# A nanobody against a Terrabacteria group-specific protein

The starting design is a nanobody whose three binding loops, CDR1 to CDR3, rest against helices of a group-specific protein from the Terrabacteria group. Every structure and outcome here is computed, with no binding measured.

Target, possibly one domain of the protein: MWKQSAAFIVKIKKGAIAMSKSKVMEIESIVENMISFQSMANEYDDTMKTHIDFFSKLAYQFSEYAMKSKSKEDYLCLVKDFVIELNKLNEKADFTLIETDEREQIYLFIENVSKKLGYIFDYDITEEEREW

Starting nanobody: QVQLVESGGGLVQPGGSLRLSCVASGFISNPRRGNWFRQAPGKEREFVAGVLWVFGSTYYADSVKGRFTVSRDDAKNTVYLQMNSLKPEDTGVYYCKREGSSSSDDLWGQGTQVTVSS

Predicted starting complex, target first:
Amino acid sequence: MWKQSAAFIVKIKKGAIAMSKSKVMEIESIVENMISFQSMANEYDDTMKTHIDFFSKLAYQFSEYAMKSKSKEDYLCLVKDFVIELNKLNEKADFTLIETDEREQIYLFIENVSKKLGYIFDYDITEEEREW
Amino acid sequence: QVQLVESGGGLVQPGGSLRLSCVASGFISNPRRGNWFRQAPGKEREFVAGVLWVFGSTYYADSVKGRFTVSRDDAKNTVYLQMNSLKPEDTGVYYCKREGSSSSDDLWGQGTQVTVSS
């Protein structure tokens, strides 16, 4: 989990500039991990690259529109739609794009966005719609 | 009070094309979906096509896949339905629906008639 990663925690604590970039770098970190995992499994081809690129696009869209949310309810609807889109993407990838590690990283990414908006949850807000 | 106004309906021959527009008159909080429904005489209103506003993904009823294209223009607050290869069974009143933050805030247009007749 990224909260337990010493490198990530140290990066967050070292400066406002590093922290302001962590949202963008966090998406890029997930993407880099996806590429590394698929490459080590000999499964990183043009089709998988397309899936990972689409994930990146969805994640940036989520971040952009999350910052425009006018209420907690608006935000939760956006999370629901994002999770549904990830369900579809993972199905197109034969369920090999989002597995245990990716699920955990995506959860932490969503949690970080929630905290930036000031929304704290004591439950997994992705669980109802999530198929990954 | 936000209102939806559909336009672009009319009479067209089988195999023809029409482009429907649906303009919202004001701000829609948390624009989840822009949808098109249709209702033929004596039948229930049925889903035709929809677009997720934020992510841009589109969804279609099986009967229209490959023939209809839904899109949206956020700057114009408009949902479009491009209808190609029209068939007599596509005849009906087409309604625009915009979903908001909760289901009680759903907005419907008054509808536009589409008639496909030889």
């Amino acid at each position: 989990m990224w909260k337990q990663s010493a490198a990530f925690i140290v990066k967050i604590k070292k400066g406002a500039i590093a922290m302001s970039k962590s949202k963008v770098m966090e998406i890029e970190s997930i993407v880099e991990n996806m590429i590394s995992f698929q490459s080590m499994a000999n499964e990183y081809d043009d089709t998988m690259k397309t899936h990972i690129d689409f994930f990146s696009k969805l994640a940036y869209q989520f971040s952009e529109y999350a910052m425009k949310s006018k209420s907690k309810e608006d935000y939760l609807c956006l999370v629901k739609d994002f999770v549904i889109e990830l369900n579809k993407l993972n199905e197109k990838a034969d369920f090999t794009l989002i597995e245990t590690d990716e699920r955990e990283q995506i959860y932490l990414f969503i949690e970080n966005v929630s905290k930036k908006l000031g929304y704290i949850f004591d439950y997994d807000i992705t669980e109802e719609e999530r198929e990954w | 009070q936000v209102q939806l106004v559909e336009s672009g309906g009319g009479l067209v021959q089988p195999g023809g094309s029409l482009r429907l527009s649906c303009v919202a008159s004001g701000f829609i909080s948390n624009p989840r979906r822009g949808n098109w429904f249709r209702q033929a005489p004596g039948k229930e209103r049925e889903f035709v096509a929809g677009v997720l506003w934020v992510f841009g993904s589109t969804y279609y009823a099986d009967s229209v896949k490959g023939r209809f294209t839904v899109s949206r223009d956020d700057a114009k607050n408009t949902v479009y339905l491009q209808m190609n290869s029209l068939k007599p069974e596509d005849t009906g009143v087409y309604y625009c629906k915009r979903e908001g933050s909760s289901s009680s805030d759903d907005l419907w247009g008054q509808g536009t008639q589409v008639t496909v007749s030889s």

Numbering is sequential along each chain. CDR2 sets Phe55 among the target's Leu58, Phe62, Leu78 and Phe82, while CDR1 and CDR3 meet the target's Asp74. Each mutant is made from the running best, initially this design, and compared with it.

## Leucine 52 to serine

Leu52 in CDR2 lies against the target's Asp81 and Glu85. What happens with serine there?

The change is predicted to be harmful. Ser52 makes no lasting contact and the nanobody shifts, probably because serine is too small to cover that helix surface.

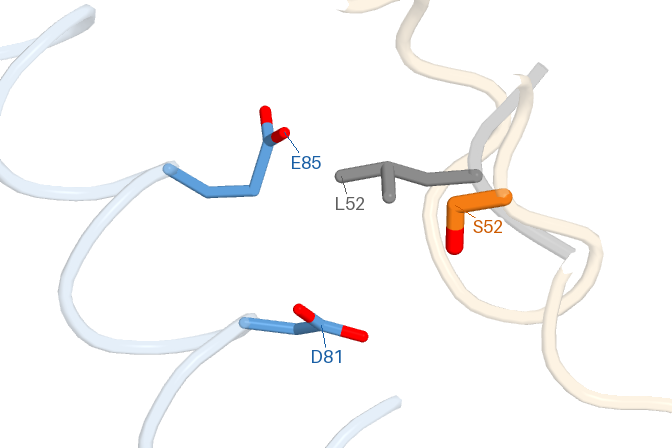
Leucine 52 to serine beside Asp81 and Glu85, with the old side chain gray, the new one orange and target residues blue. Here and below, any dashes link polar atoms that lie close in one sampled model; the discussion ignores those that don't recur across predictions.

## Valine 54 to isoleucine

Val54 in CDR2 touches the target's Tyr65 and Leu78. How does one more carbon fare?

It is predicted to be harmless, with no gain, so valine stays. Ile54 keeps only the Tyr65 contact. Either branched hydrophobic side chain seems to fit.

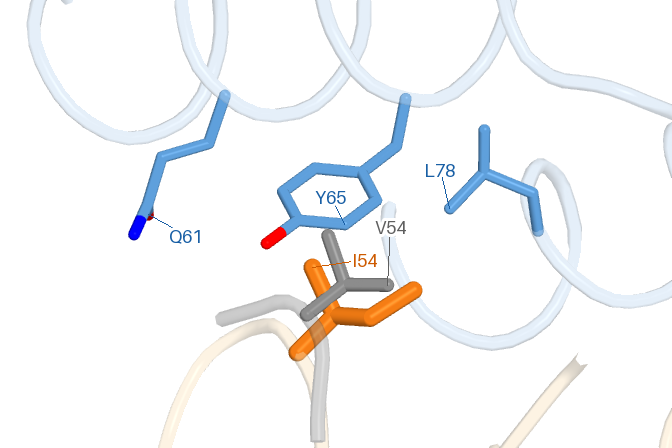
Valine 54 to isoleucine, with target Gln61, Tyr65 and Leu78.

## Serine 102 to asparagine

Ser102 in CDR3 grazes the target's Glu73. What does asparagine do?

This swap is predicted to be harmless, and serine stays. Asn102 hydrogen-bonds to Glu73, but such a bond may be worth little when water can serve equally well.

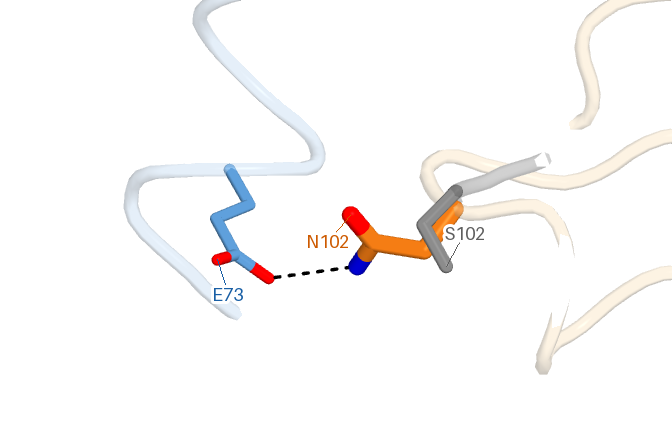
Serine 102 to asparagine, with target Glu73.

## Arginine 32 to histidine, leucine 52 to serine, serine 57 to isoleucine

Arg32 in CDR1 touches the target's Cys77 and forms a salt bridge with Asp81. Leu52 covers target Asp81 and Glu85, and Ser57 in CDR2 hydrogen-bonds to Glu85. What if all three change?

The combination is predicted to be very harmful, leaving no reliable binding position. Ser52 was already costly alone, but the blame cannot be divided.

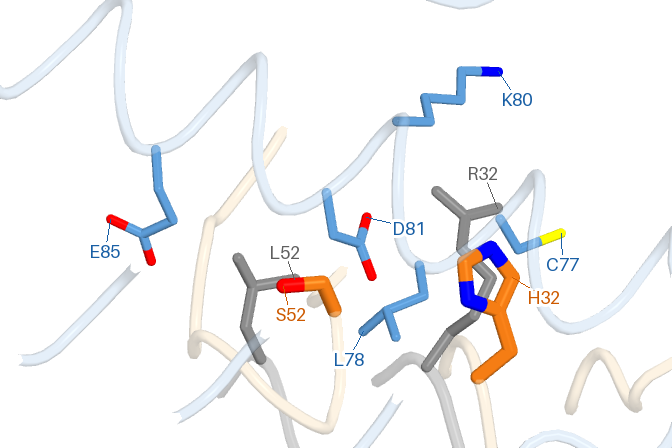
Arginine 32 to histidine and leucine 52 to serine, with target Cys77, Leu78, Lys80, Asp81 and Glu85.

## Arginine 32 to histidine

What if only Arg32, with its contacts to target Cys77 and Asp81, is replaced?

Histidine is predicted to be very helpful, and this becomes the running best. His32 has no stable contact itself, but the binder's Asn30 moves onto target Tyr65, and Pro31 onto target Asp74 and Cys77. Perhaps the shorter side chain lets CDR1 settle better.

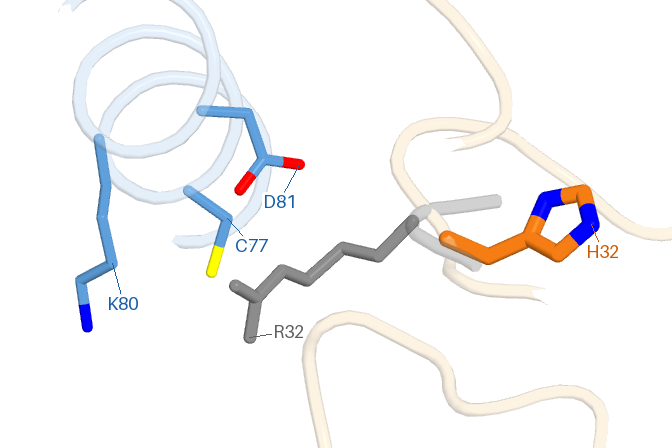
Arginine 32 to histidine, with target Cys77, Lys80 and Asp81.

## Valine 54 to isoleucine, tyrosine 59 to leucine, serine 101 to glycine

Val54 touches target Tyr65 and Leu78, Tyr59 in CDR2 rests on target Ile84, and Ser101 in CDR3 hydrogen-bonds to target Asp74. How do these changes fare together?

They are predicted to be helpful, and all are carried forward. Ile54 stays on Tyr65, Leu59 only brushes Ile84, and Gly101 bonds to Asp74 backbone to backbone. The binder's Asn30 and His32 also gain hydrogen bonds to Asp74. That network may explain the gain, though no single change can be credited.

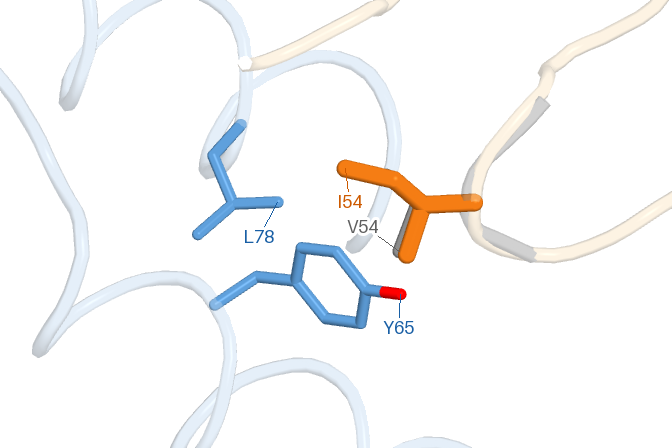
Valine 54 to isoleucine, with target Tyr65 and Leu78.

## Glycine 101 to leucine

Gly101 forms a backbone hydrogen bond with the target's Asp74. What does adding a side chain do?

Leucine is predicted to be very harmful. It presses against Asp74, and the bonds to that residue from binder positions 30, 32 and 101 disappear. Hydrophobic bulk probably crowds out the aspartate's polar partners.

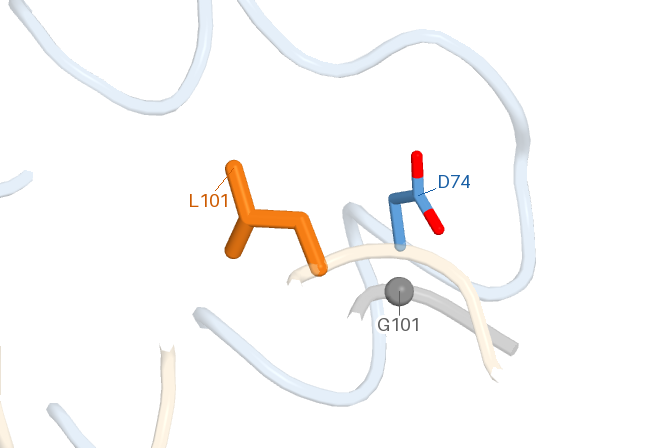
Glycine 101 to leucine, with target Asp74.

## Histidine 32 to arginine, serine 57 to tyrosine, threonine 58 to glutamine

His32 hydrogen-bonds to target Asp74, Ser57 to target Glu85, and the backbone of Thr58 in CDR2 to target Lys88. How do larger residues fare?

This mutant is predicted to be very harmful, and cannot be placed with confidence. It reverses a favorable change at 32, though the other two may also contribute.

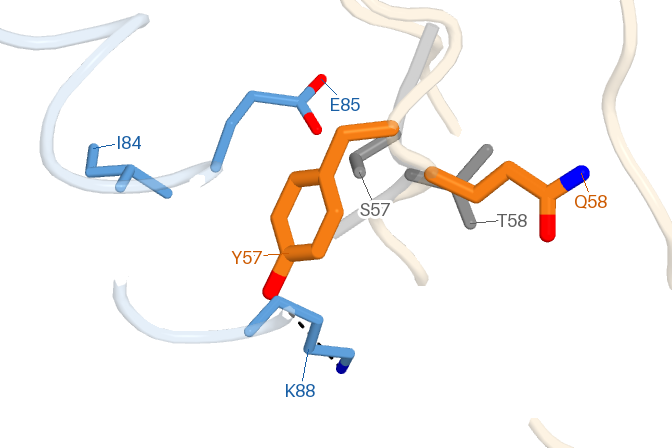
Serine 57 to tyrosine and threonine 58 to glutamine, with target Ile84, Glu85 and Lys88.

## Serine 57 to valine

Ser57 hydrogen-bonds to the target's Glu85 through both backbone and side chain, and touches Lys88. What follows from valine?

This single change is predicted to be very harmful, with no dependable arrangement found. Valine is branched and lacks a hydroxyl, so it probably crowds the glutamate while removing a bond.

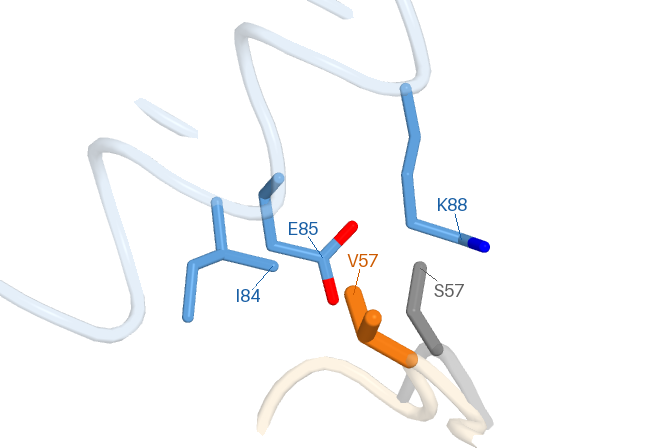
Serine 57 to valine, overlaid on the earlier pose, with target Ile84, Glu85 and Lys88.

## Phenylalanine 55 to asparagine, threonine 58 to asparagine, aspartate 105 to asparagine

Phe55 fills the target's hydrophobic patch, Thr58 bonds to target Lys88, and Asp105 in CDR3 has no regular partner. What do three asparagines do?

They are predicted to be very harmful, leaving the complex uncertain. Losing the aromatic ring is a plausible cause, but is not tested alone.

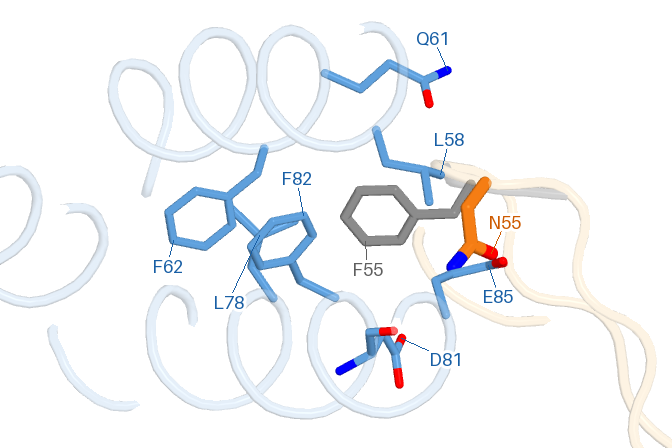
Phenylalanine 55 to asparagine, overlaid on the earlier pose, with target Leu58, Gln61, Phe62, Leu78, Asp81, Phe82 and Glu85.

## Arginine 33 to lysine, serine 57 to histidine, serine 102 to threonine

Arg33 in CDR1 forms a salt bridge with target Asp81, close to the like-charged Lys80. Ser57 bonds to target Glu85, and Ser102 touches target Glu73. What is the joint effect?

The set is predicted to be very harmful, and no trustworthy pose emerges. Given the valine result, replacing Ser57 may be enough to explain this.

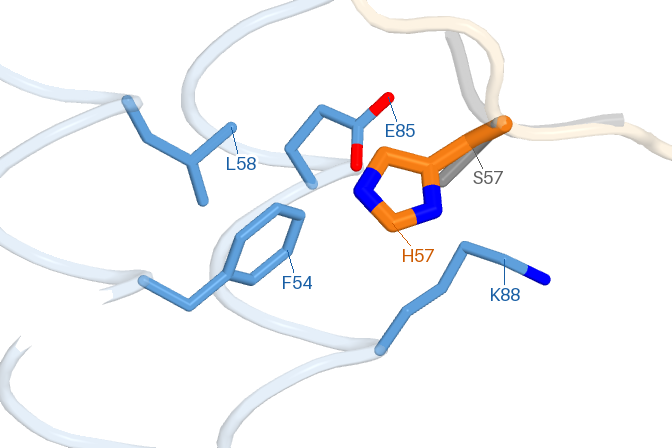
Serine 57 to histidine, overlaid on the earlier pose, with target Phe54, Leu58, Glu85 and Lys88.

## Glycine 100 to leucine

Gly100 in CDR3 just reaches the target's Cys77. How does leucine fare here?

It is predicted to be helpful and joins the running best. Leu100 only skims target Asp74, while the binder's Asn30 trades target Lys70 and Asp74 for Tyr65. These contacts do not explain the gain.

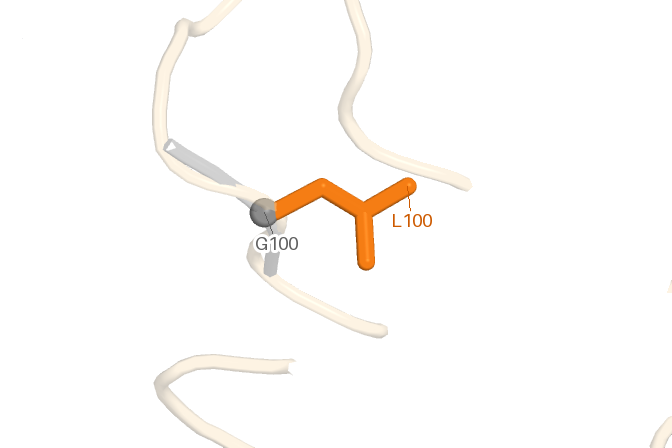
Glycine 100 to leucine, with no target residue near enough to draw.

## Leucine 52 to phenylalanine

Leu52 now covers the target's Asp81, Ile84 and Glu85. What does an aromatic ring do?

Phenylalanine is predicted to be very harmful. It reaches target Cys77 and Lys80, the nanobody shifts, and CDR1 loses contacts. Since serine also fared worse, this spot seems to favor leucine's intermediate size.

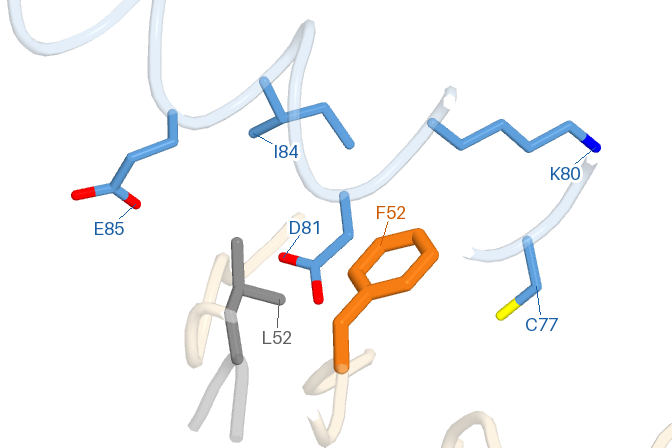
Leucine 52 to phenylalanine, with target Cys77, Lys80, Asp81, Ile84 and Glu85.

## Arginine 33 to glycine, phenylalanine 55 to tryptophan, leucine 59 to tyrosine

Arg33 pairs with target Asp81, Phe55 occupies the hydrophobic patch, and Leu59 touches target Lys88. How does this trio fare?

It is predicted to be very harmful, yielding no convincing complex. The lost salt bridge, an oversized ring at 55, or both could be responsible.

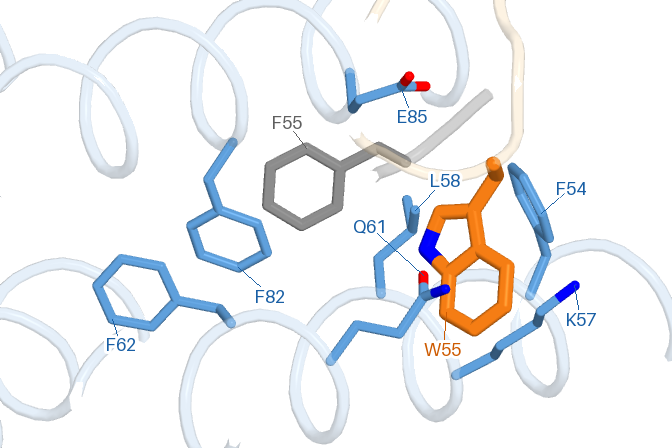
Phenylalanine 55 to tryptophan, overlaid on the earlier pose, with target Phe54, Lys57, Leu58, Gln61, Phe62, Phe82 and Glu85.

## Histidine 32 to isoleucine, glycine 56 to lysine, serine 57 to proline

His32 bonds to target Asp74 and lies against Cys77 and Leu78. Gly56 in CDR2 grazes target Glu85, which Ser57 bonds to. What happens when these change?

The result is predicted to be very harmful, with placement again uncertain. Isoleucine lacks histidine's polar ring, and proline has neither hydroxyl nor backbone NH, so lost hydrogen bonds are a likely cause.

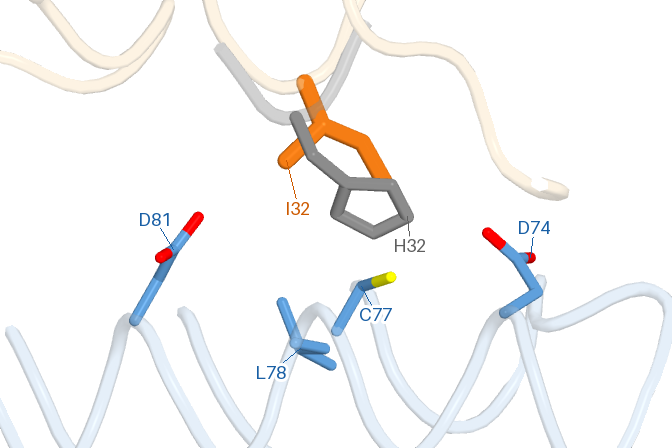
Histidine 32 to isoleucine, overlaid on the earlier pose, with target Asp74, Cys77, Leu78 and Asp81.

## What this target wants from a binder

The best design carries His32, Ile54, Leu59, Leu100 and Gly101. Its interface is confidently modelled, and it is predicted to be far better than the start.

Final nanobody: QVQLVESGGGLVQPGGSLRLSCVASGFISNPHRGNWFRQAPGKEREFVAGVLWIFGSTLYADSVKGRFTVSRDDAKNTVYLQMNSLKPEDTGVYYCKRELGSSSDDLWGQGTQVTVSS

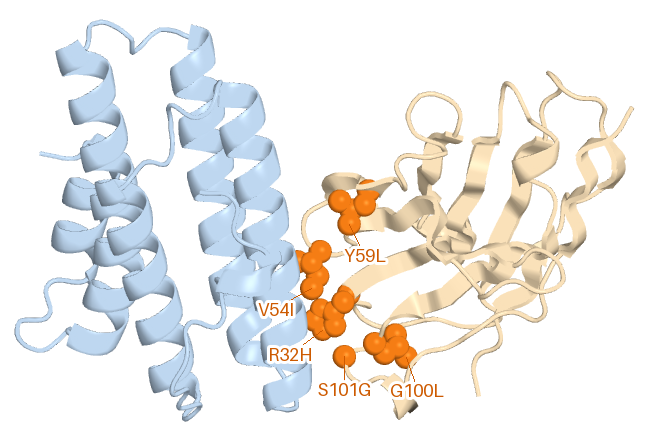
The final complex, with the target pale blue, the binder pale orange and side chains that differ from the start as orange spheres.

The predictions favor a CDR2 with Leu52 across the target's Asp81 and Glu85, valine or isoleucine at 54 against its Tyr65, and small, polar Ser57 bonding to its Glu85. Phe55 fills the hydrophobic patch and Arg33 pairs with target Asp81, though both were replaced only alongside other changes.

Around target Asp74, they favor histidine over arginine at binder position 32 and a small residue at 101, while leucine suits 100. They argue against much smaller or larger side chains at 52, hydrophobic bulk at 101, and giving up Ser57.